# Tuning a minibinder against a Corynebacterium HNH endonuclease

The starting design was a helical minibinder of 65 residues, set against an HNH endonuclease from Corynebacterium, or possibly one domain of it.

Target sequence: MKRCTKCGETKGVDGFYRNRSKRDGLSTHCKECDRAFSSAYKEAHWEERCAKQRAYYEDHREELRAYNRDRRALFGEPTTERWREITAKHATRRGRWSEAEDAHLAASTDRVGDDALALSRTYASVERRIARLRRSCVALARDAHRR

Starting binder: QTVEELISLFNIDPETVKKIVKELKFVKKHEKTFPKEYTDLRADLLYFLGDATPEQVEEMFEAVQ

In silico complex, binder last:
């Protein structure tokens, strides 16, 4: 067990990223706090991140094109309705949203469908929760990328 | 259990199985740098394989070499 120095909660060792520069080999902040910081960092460095992504895409351009072409030929194009079907089929989580789930959504820059699968909730429930968090003035990492 | 055997449970013709394995290999090779491509393929397999569970799809990603 280790106490996170940012949020103050005590968590198992699996709640911390590895950090070989530390005496116990673990980060001083829990994974949740580190993810929140990583999201704020990504927001602050948006232009640099975009430039790095473009460069990496160009380095692997032909492989990515082949992968995407073949995937579309096999499976067709993804749509919002397809996301709704997939997430509805596999959603097992219902009811109140936990602080951990809200922290996930606040830090996420993934698509709504990706978050829904990760949280085992429906696409619509994630959409509604995002809207609720915005109304409550919670800063969302995904909103920083709209520019 | 081979990734081909796992996919074949869903009545997929052998040629299509080969194509799916090729996609899984690409995603596995680049999983640290192309996380969106992983989630895209996972969603496609959940849709395309109909009865596949998320656990079965994860087994396919784990089984591919």
């Amino acid at each position: 067990m280790k106490r996170c120095t940012k949020c103050g909660e005590t968590k198992g060792v699996d709640g911390f990223y590895r950090n070989r520069s530390k005496r116990d080999g673990l980060s001083t902040h829990c994974k949740e706090c580190d993810r929140a910081f990583s999201s704020a960092y990504k927001e602050a460095h948006w232009e640099e991140r975009c430039a790095k992504q473009r460069a990496y895409y160009e380095d692997h351009r032909e492989e990515l094109r082949a992968y995407n072409r073949d995937r579309r030929a096999l499976f067709g194009e993804p749509t919002t309705e397809r996301w709704r079907e997939i997430t509805a089929k596999h959603a097992t989580r219902r009811g109140r949203w936990s602080e951990a789930e809200d922290a996930h959504l606040a830090a996420s820059t993934d698509r709504v469908g990706d978050d829904a699968l990760a949280l085992s909730r429906t696409y619509a429930s994630v959409e509604r929760r995002i809207a609720r968090l915005r109304r409550s003035c919670v800063a969302l990492a995904r909103d920083a990328h709209r520019r | 259990q081979t990734v081909e055997e796992l996919i074949s449970l869903f009545n997929i013709d052998p040629e299509t199985v080969k194509k799916i394995v090729k996609e899984l290999k690409f995603v596995k090779k680049h999983e640290k740098t192309f996380p969106k491509e992983y989630t895209d393929l996972r969603a496609d397999l959940l849709y395309f394989l109909g009865d596949a569970t998320p656990e079965q799809v994860e087994e396919m990603f784990e089984a591919v070499q």

All structures and outcomes here were predicted computationally, and none was tested by experiment.

The binder sat mainly on its helices 2 and 3. Its Phe26, Val27 and Phe34 covered the target's patch around Leu64 and Tyr67, while its Leu41, Leu45 and Phe48 gathered around target Phe75. Binder Asp40 and Asp44 formed salt bridges with target arginines, and helix 4 reached target His90. Each mutant was made from the running best, initially this design, and every substitution was in the binder.

## 1. Phe34→His/Asp44→Glu

Within the binder, Phe34→His/Asp44→Glu sharply decreased predicted affinity. Loop residue Phe34 had rested against target Tyr56 and Leu64, and Asp44, in helix 3, had bridged to target Arg71 and Arg82. The mutant could not be placed reliably, so its contacts were unknown. A more polar ring or a longer acid could each have fitted poorly.

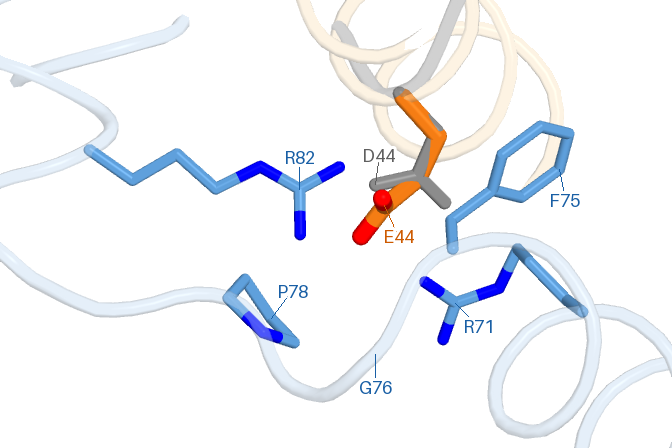
Asp44→Glu is overlaid on the earlier pose near target Arg71, Phe75 and Arg82, with the old side chain gray, the new one orange and target residues blue. Dashes in these pictures mark polar contacts in a single prediction; some don't hold up in repeat predictions, and the text doesn't count them.

## 2. Glu23→Asp/Phe26→Tyr

Swapped into the running best, Glu23→Asp/Phe26→Tyr severely impaired modelled binding. No dependable pose emerged. In helix 2, Glu23 had touched target Tyr67 and the like-charged Asp70, while Phe26 had covered target Glu63, Leu64 and Tyr67. Aspartate kept the negative charge with less reach, and tyrosine added a hydroxyl that may have been hard to bury.

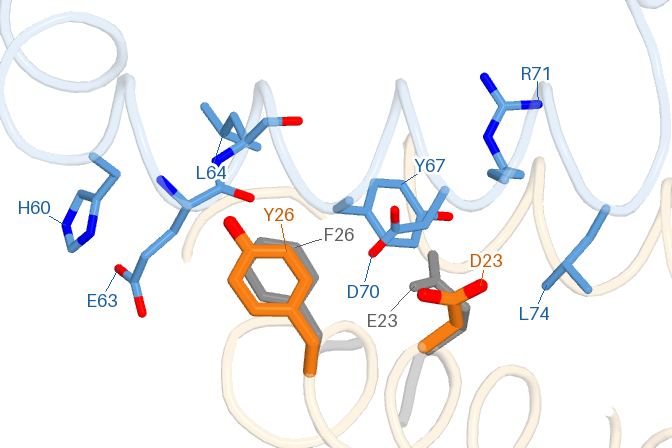
Glu23→Asp/Phe26→Tyr is overlaid on the earlier pose beside target Glu63, Leu64, Tyr67 and Asp70.

## 3. Thr16→Phe/Glu37→Asn/Arg42→Leu

In simulations of the complex, Thr16→Phe/Glu37→Asn/Arg42→Leu was predicted to bind far less favorably than the running best. Its placement was uncertain. Thr16 had only grazed target Leu74, and Arg42 had no regular partner. Glu37, in helix 3, had lain against target Leu64 and Tyr67, so a shorter polar residue there was a plausible, though unproven, cause.

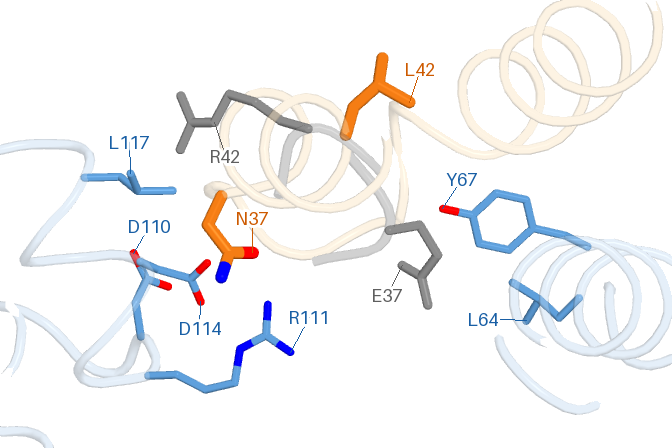
Glu37→Asn and Arg42→Leu are overlaid on the earlier pose with target Leu64, Tyr67, Arg111 and Asp114.

## 4. Lys19→Ser/Asp40→Glu/Leu46→Val

For predicted binding, Lys19→Ser/Asp40→Glu/Leu46→Val was highly detrimental. Lys19 and Leu46 had leaned on target Leu74 and Ile86, respectively, and Asp40 had paired with target Arg71 and Arg111. Shortening the first two may have removed nonpolar contact, while lengthening the acid may have misplaced its charge. With no trustworthy pose, neither idea could be checked.

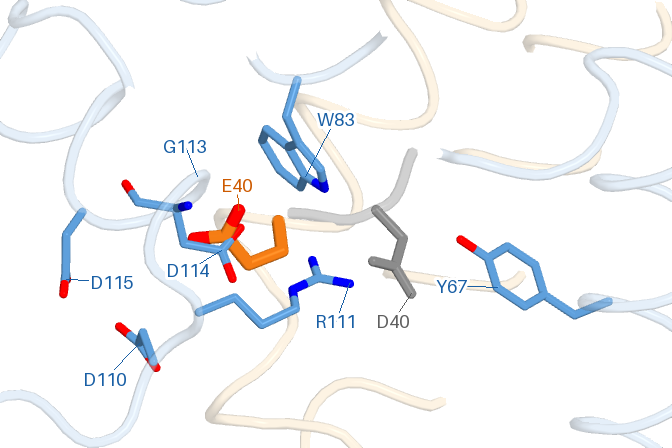
Asp40→Glu is overlaid on the earlier pose near target Asp110, Arg111 and Asp114.

## 5. Val27→Tyr/Leu45→Phe

The takeaway for Val27→Tyr/Leu45→Phe was that computed binding deteriorated greatly. Val27, in helix 2, had met target Tyr67, and Leu45, in helix 3, had met target Phe75. Both became bulky aromatics, which may have crowded the interface, although the mutant's position was too uncertain to show this.

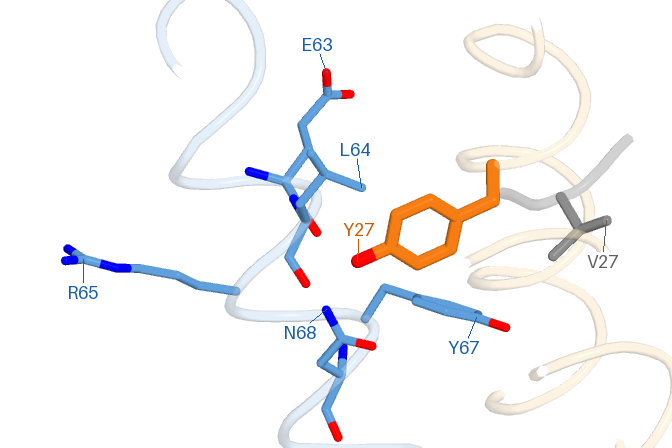
Val27→Tyr is overlaid on the earlier pose beside target Leu64, Tyr67 and Asn68.

## 6. Tyr47→Phe/Gly50→Lys

Within the binder, Tyr47→Phe/Gly50→Lys lowered predicted affinity. Phe47 kept the tyrosine's contacts with target Arg82 and Ile86. In the following loop, Lys50 lost glycine's backbone hydrogen bond to target Lys89, perhaps because the two positive charges repelled. Binder Asp44 also lost its salt bridge to target Arg82.

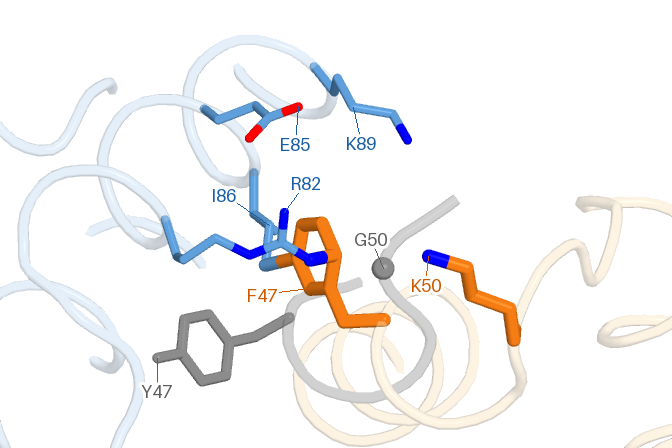
Tyr47→Phe/Gly50→Lys is shown with target Arg82, Ile86 and Lys89.

## 7. Lys36→Met/Asp44→Glu

Swapped into the running best, Lys36→Met/Asp44→Glu was predicted to impair binding badly. The complex could not be modelled with confidence. Lys36 had merely brushed target Arg111, whereas Asp44 had been salt-bridged to target Arg71 and Arg82. The recurrence of Glu44 from mutant 1 suggested that the acid's length mattered, without isolating it.

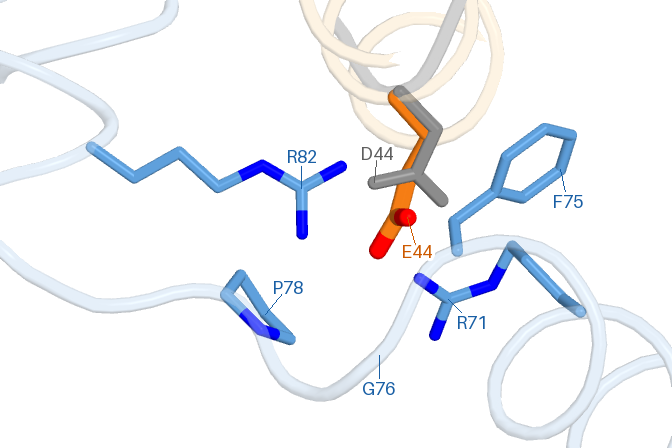
Asp44→Glu is overlaid on the earlier pose among target Arg71, Phe75 and Arg82.

## 8. Glu23→Asp/Tyr47→Phe

In simulations, the Glu23→Asp/Tyr47→Phe mutant was computed to bind much less favorably than the running best. It found no convincing pose. Phe47 had preserved its contacts in mutant 6, so suspicion fell on Asp23, shared with mutant 2. Aspartate is a poorer helix former than glutamate and offers less nonpolar surface to target Tyr67.

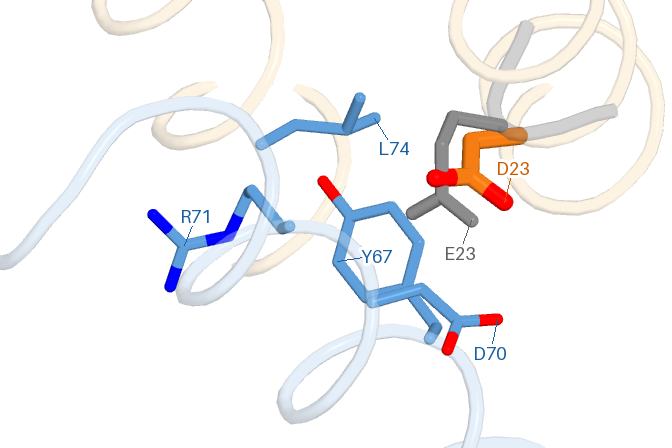
Glu23→Asp is overlaid on the earlier pose near target Tyr67, Asp70 and Leu74.

## 9. Glu23→Phe/Glu37→Leu

For predicted binding, Glu23→Phe/Glu37→Leu was strongly beneficial, and the mutant became the running best. Phe23 removed the like-charge pairing with target Asp70 and extended its contacts beyond target Tyr67 and Asp70 to Arg71, Leu74 and Phe75. Leu37 still lay against target Leu64 and Tyr67, though the backbone hydrogen bond to Tyr67 disappeared. Replacing acids with hydrophobic side chains probably suited this largely nonpolar face, but the two contributions could not be separated.

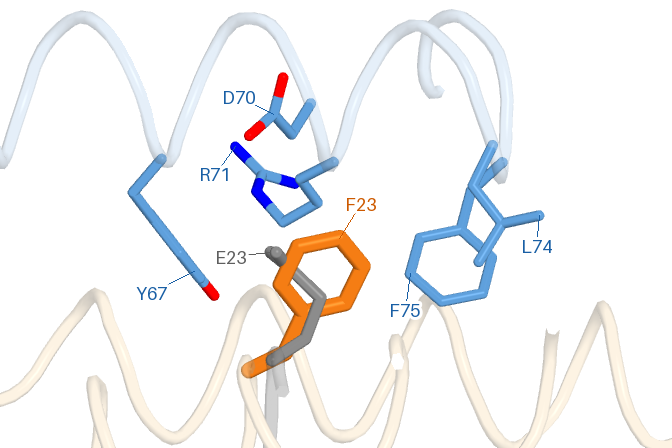
Glu23→Phe is shown against target Tyr67, Asp70, Arg71, Leu74 and Phe75.

## 10. Leu45→Phe/Thr53→Gln

The takeaway for Leu45→Phe/Thr53→Gln was a steep fall in modelled binding. Phe45 still touched target Phe75, while Gln53, in a binder loop, lost threonine's faint contact with target His90. The whole binder shifted: its Phe23 left target Tyr67 and Asp70, and its Phe26 moved onto target Asp70, Arg71 and Leu74. Together with mutant 5, this suggested too little room for a ring at position 45.

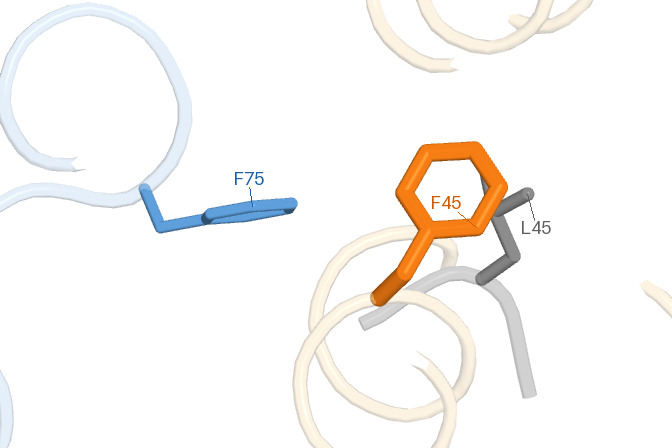
Leu45→Phe is shown beside target Phe75, with the old binder overlaid on the new pose.

## 11. Lys29→Ile/Thr39→Asn/Asp40→Glu

Within the binder, Lys29→Ile/Thr39→Asn/Asp40→Glu decreased computed affinity. Ile29, in helix 2, gave up lysine's salt bridge to target Glu63, and Asn39 made weaker contact with target Asp114 than threonine had. Glu40 traded a bridge to target Arg111 for one to Arg71 and lay near the like-charged target Asp110. Poorer charge matching was a reasonable explanation.

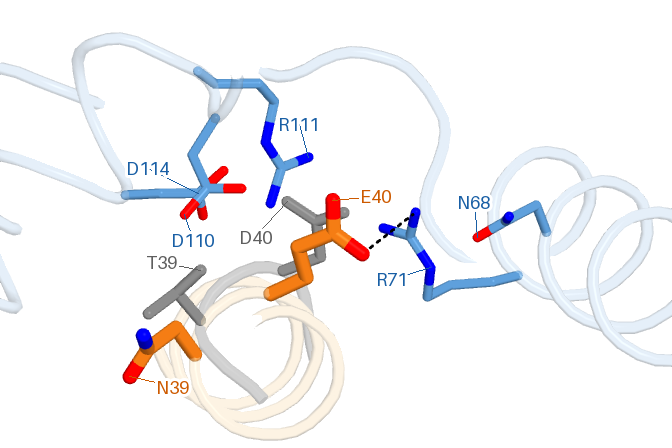
Thr39→Asn and Asp40→Glu are shown with target Arg71, Asp110, Arg111 and Asp114.

## 12. Gly50→Pro/Pro54→Ile

Swapped into the running best, Gly50→Pro/Pro54→Ile boosted predicted binding, and both substitutions were carried forward. Pro50 kept the backbone hydrogen bond to target Lys89, and Ile54, in helix 4, kept the contact with target His90. Binder Lys36 gained contact with target Arg111, while binder Leu37 left target Leu64. These small changes did not explain the gain; a stiffer loop or a larger nonpolar side chain may have helped.

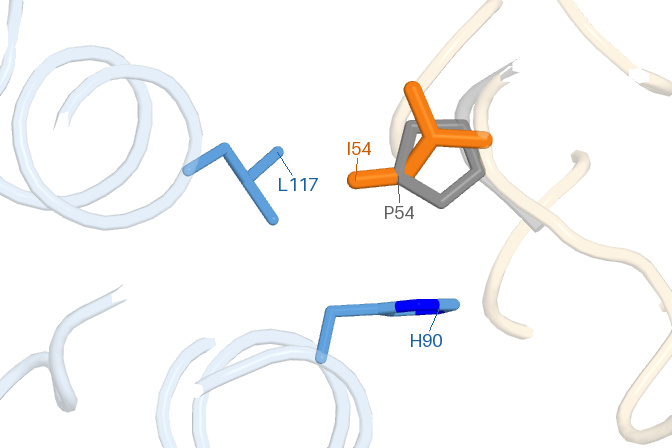
Pro54→Ile is shown with target His90 and Leu117.

## 13. Phe23→Leu/Ala43→Gly/Tyr47→Asn

In simulations, Phe23→Leu/Ala43→Gly/Tyr47→Asn was predicted to bind more favorably than the running best and replaced it. Leu23 retained target Tyr67, Arg71 and Phe75 but released Asp70 and Leu74. Gly43 only skimmed target Trp83, where alanine had rested. Asn47 exchanged target Ile86 for Pro78 and Trp83, stayed against Arg82 and added a backbone hydrogen bond with it.

Elsewhere, binder Ile20 reached target Phe75 and binder Lys36 paired with target Asp110, although binder Lys29 lost its bridge to target Glu63. Smaller side chains may have let the helices settle better, but no single substitution could be credited.

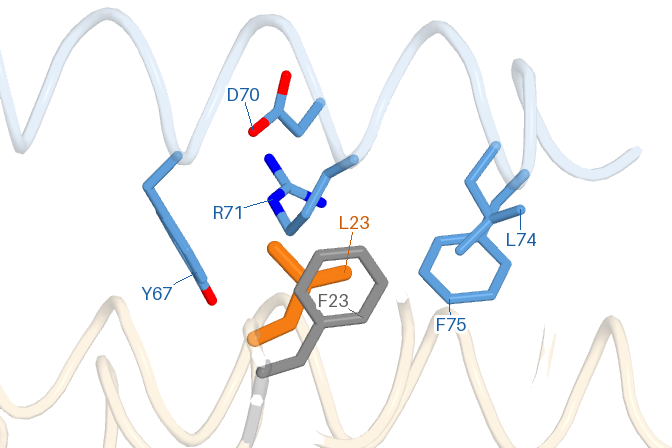
Phe23→Leu is shown with target Tyr67, Arg71, Leu74 and Phe75.

## 14. Gly43→Leu/Asp44→Glu

For modelled binding, Gly43→Leu/Asp44→Glu was very detrimental. Leu43 made fuller contact with target Trp83. Glu44 kept aspartate's bridge to target Arg71 but lost the one to Arg111, and the new contacts of binder Ile20 and Lys36 disappeared. Added bulk at these neighboring positions may have pushed helix 3 out of its seat.

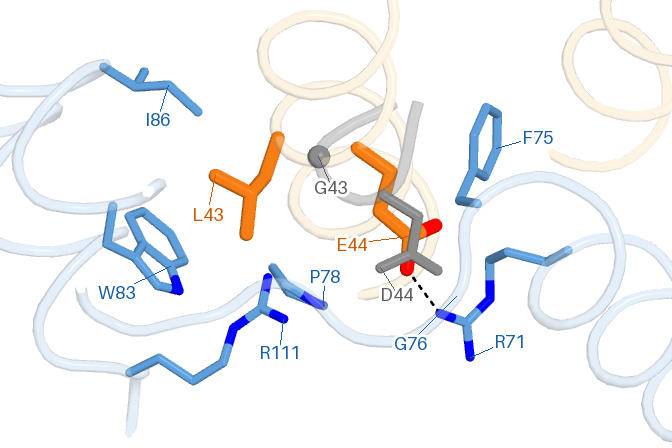
Gly43→Leu/Asp44→Glu is shown among target Arg71, Phe75, Trp83 and Arg111.

## 15. Asp44→Leu/Ala52→Ser

The takeaway for Asp44→Leu/Ala52→Ser was that predicted binding worsened greatly. Leu44 touched target Arg71, Phe75 and Pro78 but could not form aspartate's salt bridges to Arg71 and Arg111. Loop residue 52 merely traded a glancing contact with target His90 for one with Lys89. Nonpolar contact apparently could not replace a well-placed charge here.

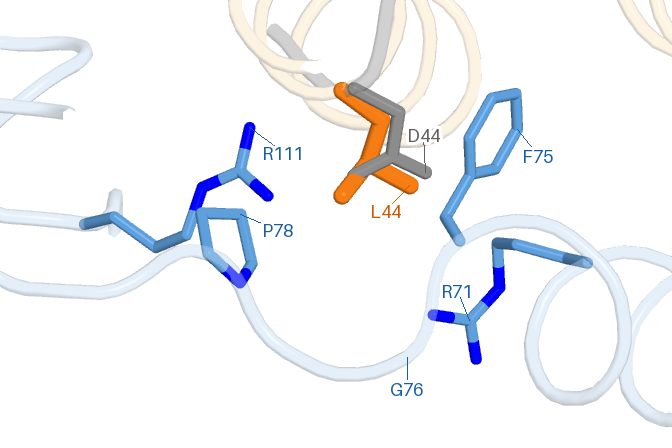
Asp44→Leu is shown with target Arg71, Phe75, Pro78 and Arg111.

## 16. Phe26→Gly/Leu45→Ile

Within the binder, Phe26→Gly/Leu45→Ile left predicted affinity about the same, and the running best was retained. Gly26 abandoned target Glu63 and Leu64 and scarcely reached Tyr67, while Ile45 loosened the contact with target Phe75. Compensation may have come from binder His30 meeting target Leu64 and binder Lys29 regaining its bridge to target Glu63. A residue rich in contacts had proved dispensable in this combination.

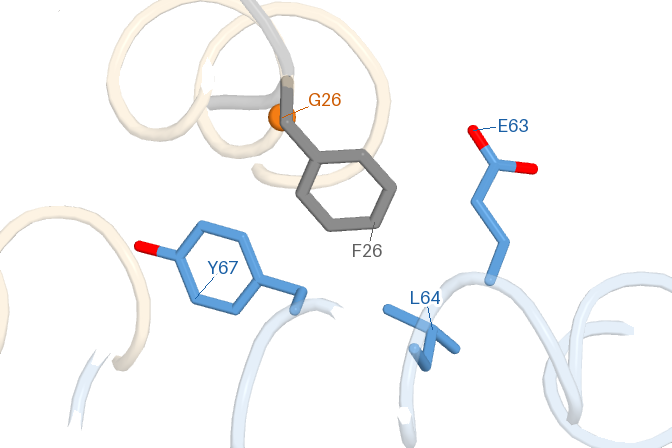
Phe26→Gly is shown opposite target Glu63, Leu64 and Tyr67.

## 17. Leu23→Ile/Asp44→Ser/Thr53→Pro

Swapped into the running best, Leu23→Ile/Asp44→Ser/Thr53→Pro greatly impaired computed binding. Ile23 kept target Tyr67 and Phe75 but exchanged Arg71 for Asp70, and Pro53, like threonine, only brushed target His90. Ser44 offered target Arg71 a hydrogen bond in place of the salt bridges to Arg71 and Arg111. Losing that charge was the likeliest cause, though position 44 was never changed alone.

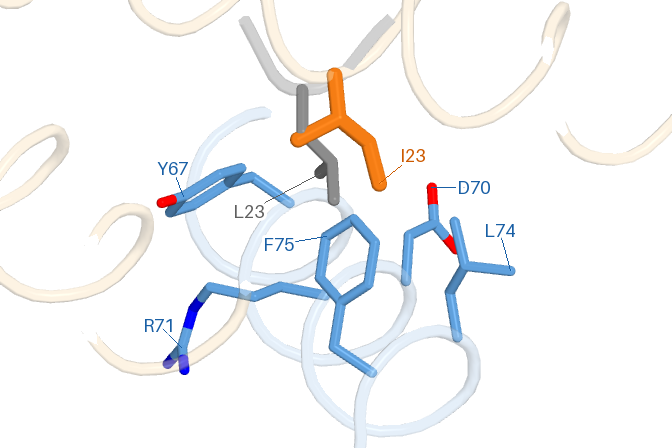
Leu23→Ile is shown with target Tyr67, Asp70, Arg71 and Phe75.

## The final design

The best design overall was mutant 13, predicted to bind far better than the start, with a confidently modelled interface. Relative to the start, it carried Glu23→Leu/Glu37→Leu/Ala43→Gly/Tyr47→Asn/Gly50→Pro/Pro54→Ile.

Final binder: QTVEELISLFNIDPETVKKIVKLLKFVKKHEKTFPKLYTDLRGDLLNFLPDATIEQVEEMFEAVQ

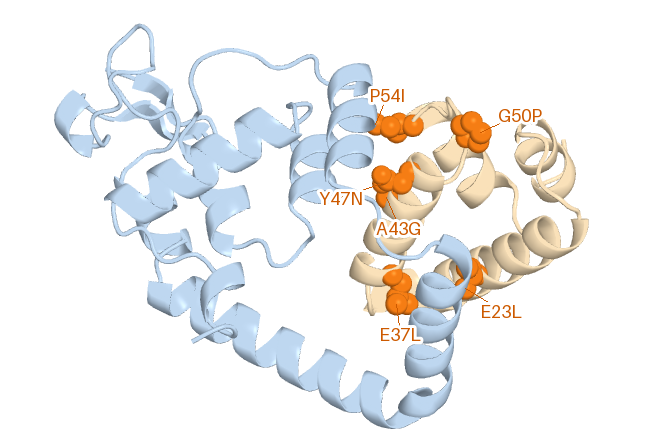
The final complex is shown with the target pale blue, the binder pale orange and the side chains that differ from the start as orange spheres.

## What this target wants from a binder

The predictions favored hydrophobic cover for the target helix bearing Leu64, Tyr67 and Phe75. That meant leucine or phenylalanine at binder position 23 and leucine at 37, supported by binder Ile20, Val27, Phe34, Leu41, Leu45 and Phe48.

They also favored short acids facing the target's arginines: binder Asp44 paired with target Arg71 and Arg111, and binder Asp40 with Arg71. Near target Arg82 and Trp83, the preferred combination was a tiny residue at binder position 43 and asparagine at 47. Binder Pro50 and Ile54 suited the edge by target Lys89 and His90.

The choices to avoid, on these predictions, were glutamate, leucine or serine at binder position 44, glutamate at 40, aspartate at 23 and phenylalanine at 45. Lysine at 50, near target Lys89, was also suspect. Because every mutant combined substitutions, each of these preferences remained an inference.